Target, methylated-DNA--protein-cysteine methyltransferase from Candidatus Marinimicrobia: MTMTMTMTIHYSGLETIVGPMFVATHDAGVCALQFGANAEEDLVYYLAKTYRSAAIIPDQSGKNAETIKQLKEYFAGTRRTFELELAPVGTAFQRKVWSTLGTIPYGETRSYADVAALTGNPKACRAVGNANNKNPISVIIPCHRVIAADGTLGGYGGGEKFKMMLLNHECARYKT

Starting binder, a 66-residue minibinder: MSAEARFELDAQRLVRRKVDQRSRDPEIRRRAAESGDLDAPFDEVQPISEEEFRALLREARAELRR

Folding the sequences together gives this model.
């Protein structure tokens, strides 16, 4: 007799100041967050690529209820710290960067060099930037709080726009 | 399992079949023709872009909605 084990990932959506947002959770914790016009499709795409043979379904039993509650509180301005179990998939270096991002307080920023130093490799700025861009759980892991050393956001386009929106929400200081 | 969850799983399975049918590997195409329920991730057989995936998912949902 052969048993097949399939991981189930539950996703839920909400409306936010950065547009539609979708979050996903499995037994080990919150594993993905996407936002923007195509958030649901982009979330399913990420999950399908990352989790082999997972059943990716709409949440039917409140698996994301606490996460959604905390996100609503964050966007309402009444929550500054997330208290959630997180299960981001990444290399050991990526997970070190992401855990370091989680230490940046609400309304504060750090440079890429600051984060590199905090990970124990002060010369790894570019690698930190790459890991920051690969953050699978945006907002909750606060990749938006990392900015250029001169205080500018750097970059261009829609990604920078959303970074500005989140920093403005937090009343964080940065240069335009 | 709810009807909504079943619908989304069916849509994802249909996307997987459509992706496999496009493969240059004849063994993958043969498996897709024989079954619509494959366990392998999309990228193992033929990588697709985010944009291609979006289009296929929307197509699959439309087909199943009827």
């Amino acid at each position: 007799m052969t048993m097949t084990m399939t991981m189930t990932i539950h996703y839920s959506g909400l409306e936010t100041i950065v547009g539609p947002m979708f979050v996903a959770t499995h037994d080990a914790g919150v594993c993905a967050l996407q936002f923007g016009a195509n958030a649901e499709e982009d979330l399913v795409y990420y999950l399908a690529k990352t989790y082999r043979s997972a059943a990716i379904i709409p949440d039917q039993s409140g698996k994301n209820a606490e996460t959604i509650k905390q996100l609503k509180e964050y966007f309402a301005g009444t929550r500054r710290t997330f208290e959630l179990e997180l299960a981001p998939v990444g290399t050991a270096f990526q997970r070190k960067v992401w855990s370091t991002l989680g230490t940046i307080p609400y309304g504060e920023t750090r440079s890429y060099a600051d984060v590199a130093a905090l990970t124990g490799n002060p010369k790894a700025c570019r690698a930190v930037g790459n890991a920051n861009n690969k953050n699978p759980i945006s907002v909750i892991i606060p990749c938006h709080r990392v900015i250029a050393a001169d205080g500018t956001l750097g970059g261009y386009g829609g990604g920078e726009k959303f970074k500005m929106m989140l920093l403005n929400h937090e009343c964080a200081r940065y240069k335009t | 399992m709810s009807a909504e969850a079943r619908f989304e799983l069916d849509a994802q399975r249909l996307v997987r079949r459509k992706v496999d049918q496009r493969s240059r590997d004849p063994e993958i195409r043969r498996r897709a023709a024989e079954s619509g329920d494959l366990d392998a991730p999309f990228d193992e057989v033929q990588p697709i872009s985010e944009e291609e995936f979006r289009a296929l998912l929307r197509e699959a949902r439309a087909e199943l909605r009827r």

The site spanned a helix of the target, the loop after it and the following strand. The helix presented an acidic cluster, Glu40, Glu41 and Asp42, beside the nonpolar surfaces of Val44 and Tyr45. The loop carried Arg52 and Ser53, and the strand ran from Ala54 to Pro58, with Gln60 just beyond. The binder laid helix 1 against the strand, helix 3 against the loop and helix 4 against the target's helix.

All structures and effects described here were computed, and none was measured. Each mutant was compared with the parent sequence, meaning the best design up to that point.

Mutant 1, with Leu9→Arg, Pro41→Glu, Phe42→Ile and Glu50→Asp, was predicted to lose much of its affinity. It could not be placed reliably on the target. In the parent, Leu9 had rested against target Ala55 and Ile57, and Pro41 against target Arg52, while Phe42 only grazed target Ala48. Putting a charged arginine on the nonpolar strand patch was a plausible cost, but the four edits could not be separated.

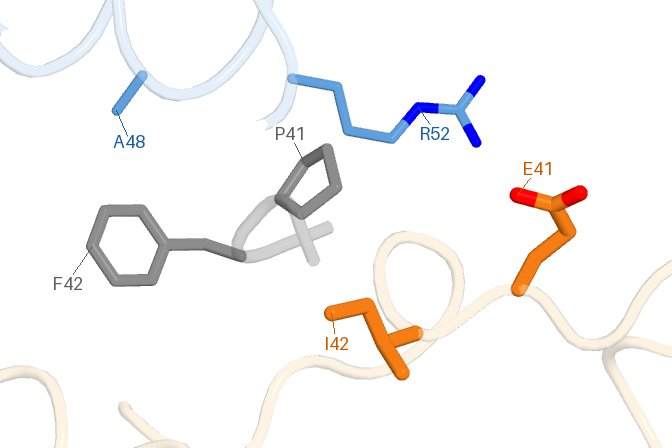
Phe42→Ile and Pro41→Glu laid onto the parent's pose near target Ala48 and Arg52, with old side chains in gray, new ones in orange and target residues in blue. In every panel, a dashed line is a polar contact in that particular model; the text counts only contacts that most of the models share.

In mutant 2, the computed effect of Glu8→Ala on binding was an improvement. Glu8, in helix 1, had touched target Pro58 but held its negative charge close to target Glu40. Alanine kept the proline contact, and relief of the repulsion probably explained the gain. Nearby, binder Gln12 left target Val44, settled against Ile56 and added a hydrogen bond to the backbone of Ala54. The edit was carried forward.

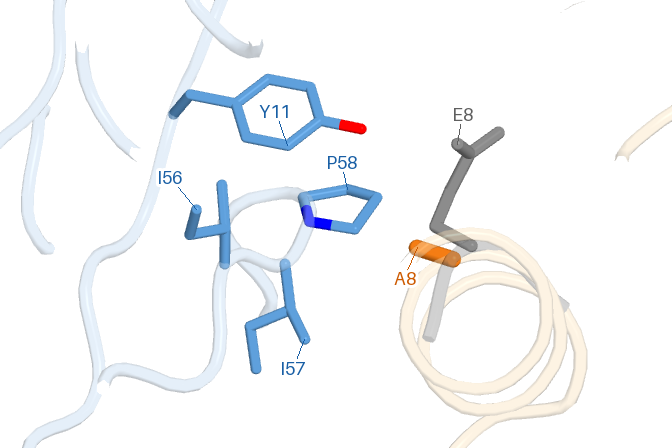
Glu8→Ala with target Tyr11, Ile56, Ile57 and Pro58.

In models of the complex, mutant 3, Glu50→Arg, bound more favorably than the parent. Glu50, in helix 4, had lain against target Tyr45 with its carboxylate near target Asp42. Arginine touched both residues and replaced the like charge with an opposite one. No salt bridge appeared, so the benefit seemed to come from a better general match to the acidic surface. Arg50 entered the parent sequence.

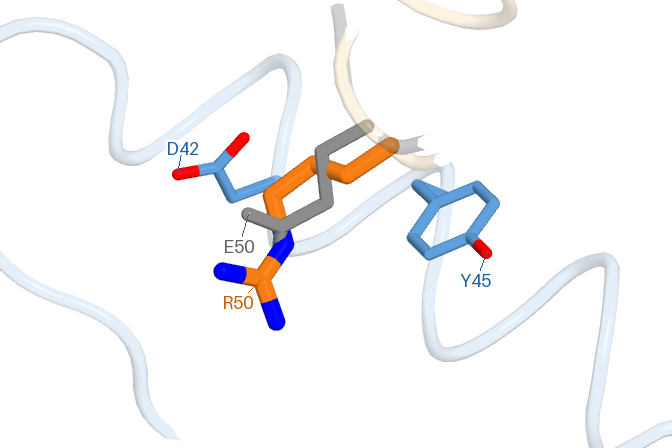
Glu50→Arg beside target Asp42 and Tyr45.

Mutant 4 combined Gln12→Trp, Pro41→Tyr, Ile48→Thr and Ser49→Ile, which together strongly disfavored predicted binding. No dependable binding mode emerged. Gln12 had hydrogen-bonded to the backbone of target Ala54 and Ile56, a task suited to a slender amide and hard for a bulky indole. That loss may have mattered, though the other edits also lay at the interface, near target Arg52 and Tyr45.

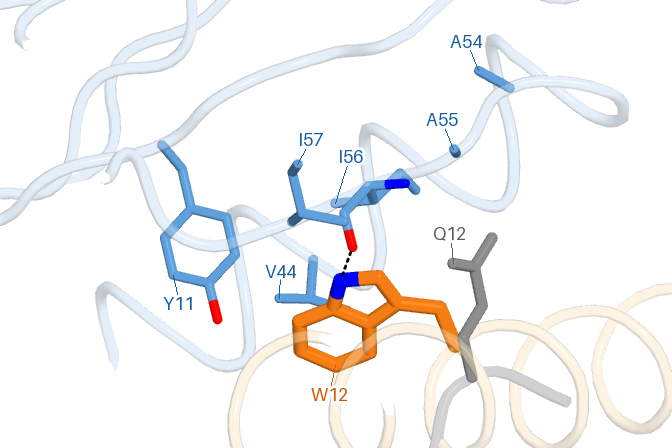
Gln12→Trp with target Val44 and the strand from Ala54 to Ile57.

Mutant 5, Arg50→Asn, was expected to lose affinity. Asparagine kept the contact with target Tyr45 and even formed a hydrogen bond to target Asp42, but it gave up arginine's length and positive charge. Binder Phe42 and Phe53 also lost contact with target Lys49 and Ala48, respectively. The new hydrogen bond and some added packing elsewhere apparently did not compensate, and Arg50 stayed.

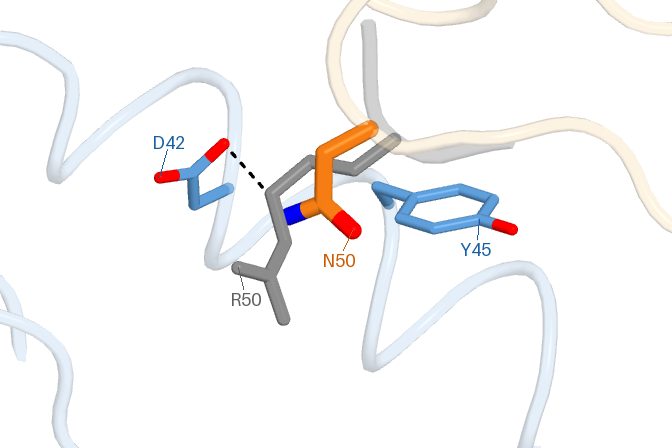
Arg50→Asn beside target Asp42 and Tyr45.

For mutant 6, the modelled effect of Ile48→Val was about neutral. This loop residue hydrogen-bonded to target Tyr45 through its backbone, which valine did equally, so shortening the side chain presumably cost little. The binder shifted on the target, and its Phe42 lost contact with target Lys49. The parent was kept.

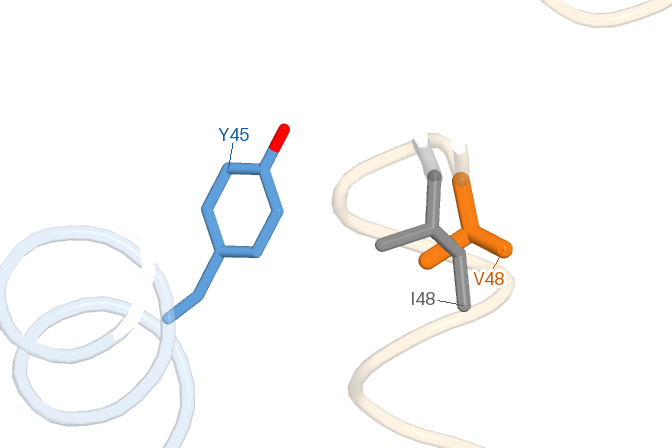
Ile48→Val near target Tyr45.

Mutant 7, carrying Leu9→Tyr, Glu44→Tyr, Arg50→Glu and Phe53→Ile, bound far less favorably than the parent in the models. Its position on the target was left uncertain. Glu50 restored the acid that had faced target Asp42, and Ile53 removed the ring that had covered target Val44, Tyr45 and Ala48. Tyr9 also put a larger group where leucine had fitted the strand. Any of these could have contributed.

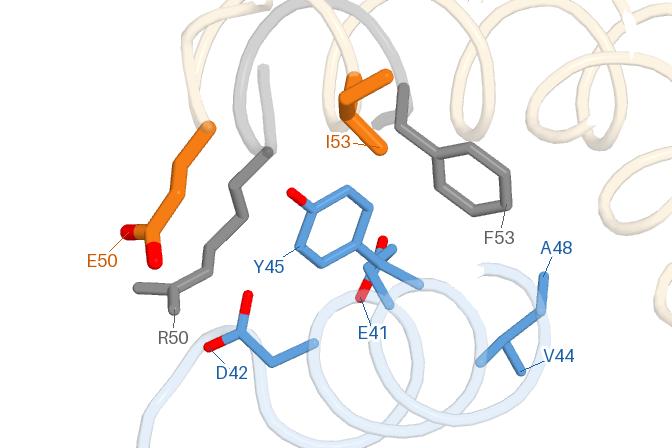
Phe53→Ile and Arg50→Glu facing target Glu41, Asp42, Val44, Tyr45 and Ala48.

In mutant 8, Ala5→Ile, Val45→Leu, Pro47→Lys and Arg50→Pro together favored computed binding. Ala5 had reached only target Ile57, whereas isoleucine also met Pro58 and Gln60. In helix 3, Leu45 reached target Ala48 and Lys49, where valine had made no lasting contact. Lys47 stayed clear of the target. Pro50 kept the contact with target Tyr45 but not Asp42, and proline is generally well tolerated at the start of a helix. Broader nonpolar contact was a likely source of the gain, although no edit was isolated. All four were carried forward.

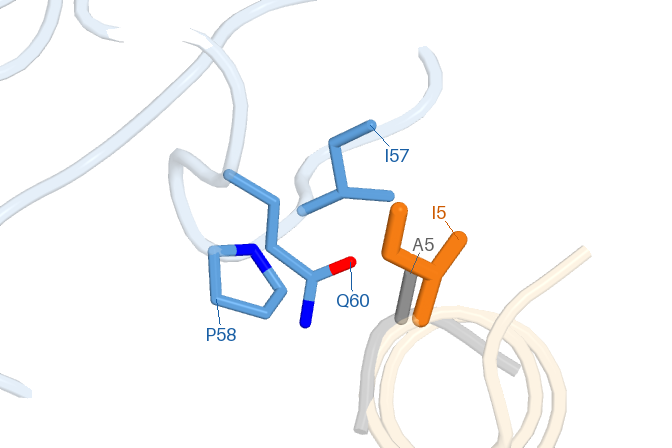
Ala5→Ile with target Ile57, Pro58 and Gln60.

Mutant 9, with Leu38→Tyr, Phe42→Arg, Ile48→Thr and Arg54→Pro, was predicted to lose affinity heavily. Tyr38 and Arg42 no longer engaged target Ser53 and Arg52, while Thr48 kept its backbone hydrogen bond. Arg54 had formed a salt bridge with target Asp42 and touched Asn38 and Glu41; proline retained only the Glu41 contact and may have distorted helix 4. New salt bridges elsewhere did not rescue the design.

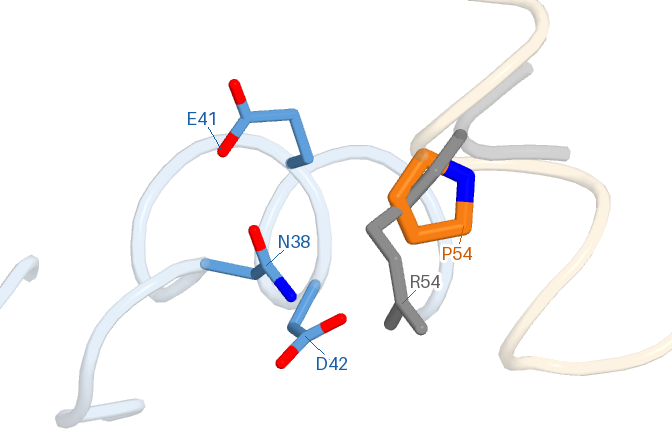
Arg54→Pro opposite target Asn38, Glu41 and Asp42.

The predicted effect of Pro50→Asp, in mutant 10, was a large reduction in binding. The contact between proline and target Tyr45 gave way to a complex with no well-defined arrangement. Because this edit came alone, it strengthened the inference from mutant 3 that a negative charge at position 50 suited the neighborhood of target Asp42 poorly.

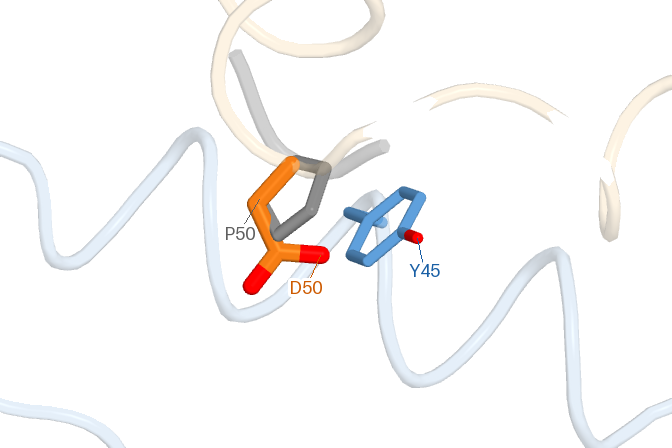
Pro50→Asp laid onto the parent's pose beside target Tyr45.

In the modelled complex, mutant 11, Ser35→Gly, bound about as favorably as the parent. Neither residue made a sustained contact with the target from this loop position, and any added flexibility seemed to matter little. Ser35 was retained.

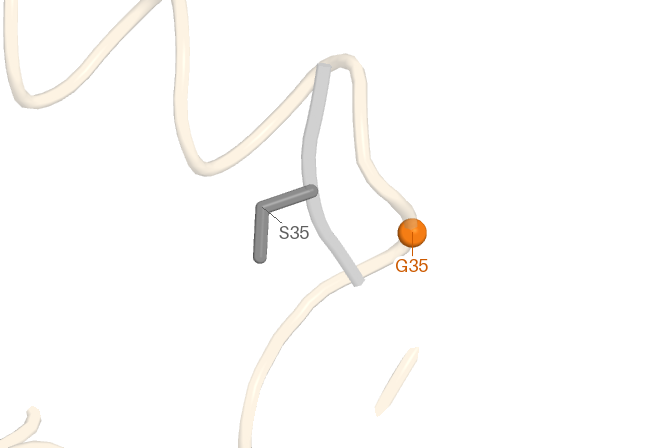
Ser35→Gly, with no target residue near enough to be drawn.

Mutant 12 brought together Ile5→Val, Pro50→Thr, Leu57→Phe and Arg61→Gly, a set that greatly disfavored binding in the predictions. Valine lost isoleucine's contact with target Pro58, and glycine abolished the salt bridge from Arg61 to target Glu40. Phe57 touched target Glu41 and Val44 as leucine had, and Thr50 added a backbone hydrogen bond to target Tyr45. Binder Leu9 and Gln12 also lost part of their hold on the strand. The decline may have reflected weakening of both helix 1 and helix 4 contacts.

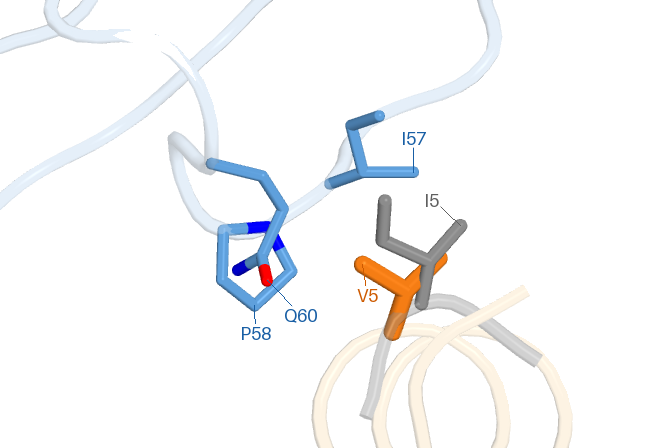
Ile5→Val with target Ile57, Pro58 and Gln60.

Mutant 13, with Asp20→Met, Arg24→Ser, Ala33→Arg and Ile48→Val, was expected to gain affinity. The first three positions had no persistent target contact before or after, and Val48 preserved the backbone bond to target Tyr45, so the edited residues' own contacts did not explain the result. Helix 3 adjusted, however: Asp43 gained a salt bridge with target Arg52, Leu38 and Phe42 gained contacts with target Ser53 and Thr50, and Asp39 lost a hydrogen bond to Ser53. This mutant became the parent sequence.

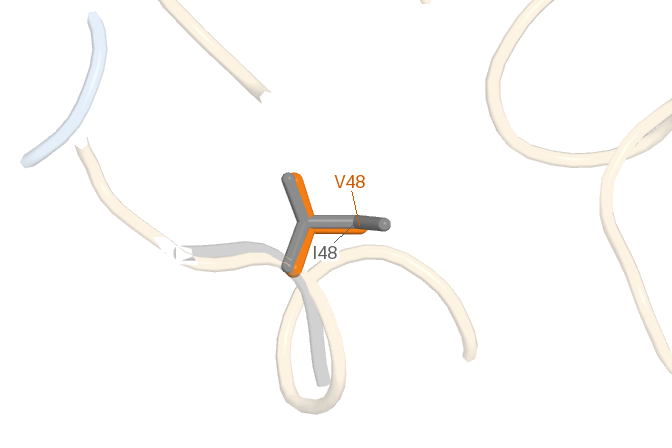
Ile48→Val, with no target residue close enough to be drawn.

In mutant 14, the computed effect of Asp39→Glu was essentially neutral. Both acids formed a salt bridge from helix 3 to target Arg52, and the longer glutamate also leaned against that side chain. Charge appeared to matter more than reach here, and Asp39 stayed.

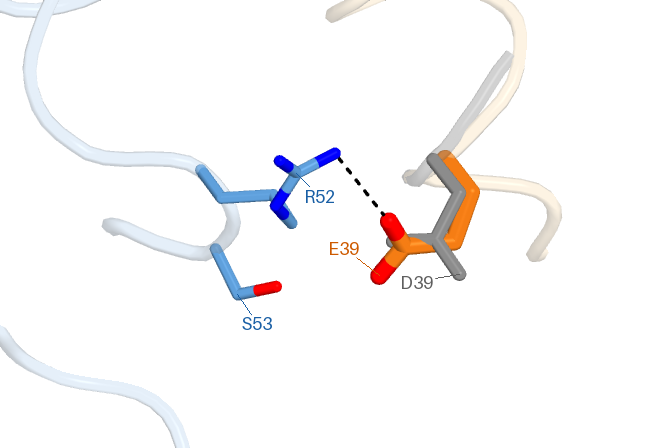
Asp39→Glu near target Arg52 and Ser53.

Mutant 15, Ile5→Trp, was modelled as binding about as well as the parent. Tryptophan kept the contacts with target Ile57, Pro58 and Gln60, reached His10, and hydrogen-bonded to Gln60 and the Pro58 backbone. Binder Glu4 meanwhile lost contact with target Pro58. The position had room for a large ring, but the extra contacts brought no clear benefit, and Ile5 was kept.

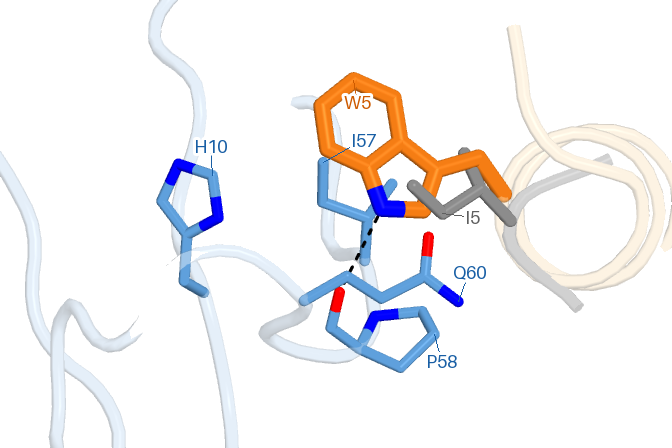
Ile5→Trp with target His10, Ile57, Pro58 and Gln60.

In mutant 16, Ser2→Thr, Leu38→Ser, Arg54→Gln and Arg58→Glu sharply disfavored predicted binding. The binder adopted a different pose, with Gln54 and Glu58 near target Thr8 and Thr6. Gone were the arginines' salt bridges to target Asp42 and Glu41, along with the contacts of positions 2 and 38 with target Gln60 and Ser53. Removing two positive charges and adding a negative one opposite the acidic cluster was a likely cause, though it was not tested alone.

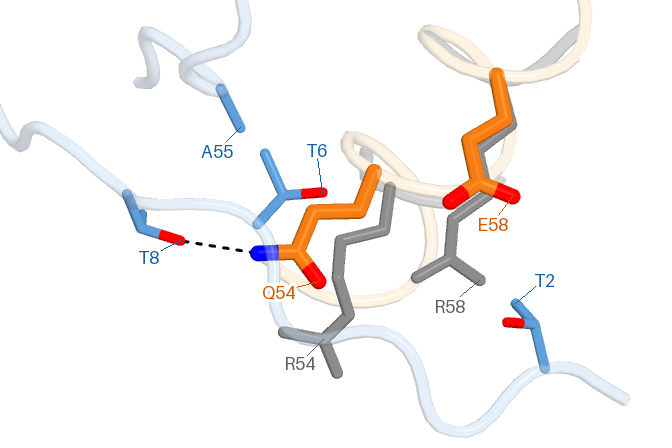
Arg54→Gln and Arg58→Glu, with the old binder laid onto the new pose, near target Thr2, Thr6, Thr8 and Ala55.

The best design overall was mutant 13, which had a confidently modelled interface and was predicted to bind far better than the starting binder.

Its sequence: MSAEIRFALDAQRLVRRKVMQRSSDPEIRRRARESGDLDAPFDELQKVSPEEFRALLREARAELRR

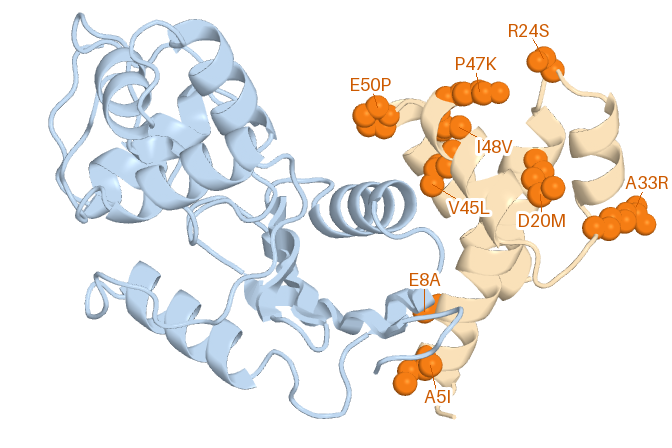
The whole final complex, with the target in pale blue, the binder in pale orange and side chains that differ from the start as orange spheres.

The predictions favored a binder that met the target's acidic cluster with positive or uncharged side chains. Binder Arg54, Arg58 and Arg61 paired with target Asp42, Glu41 and Glu40, while Phe53 and Leu57 supplied nonpolar cover around target Val44 and Tyr45. The clearest lesson from single edits was to avoid acids nearby. Alanine was preferred to glutamate at position 8, and at position 50 arginine or proline served better than an acid, with asparagine falling short of arginine.

Along the target's strand, the favored design offered substantial hydrophobic side chains at positions 5 and 9, and a glutamine at 12 to bond with the backbone. Around the target's loop it used Leu38, Phe42 and Leu45 for packing, with acids at 39 and 43 to meet target Arg52. Position 48 worked through its backbone and accepted isoleucine or valine. Combinations that removed the helix 4 arginines or replaced Leu9, Gln12 or Phe53 were strongly disfavored, although the share of each edit remained unresolved.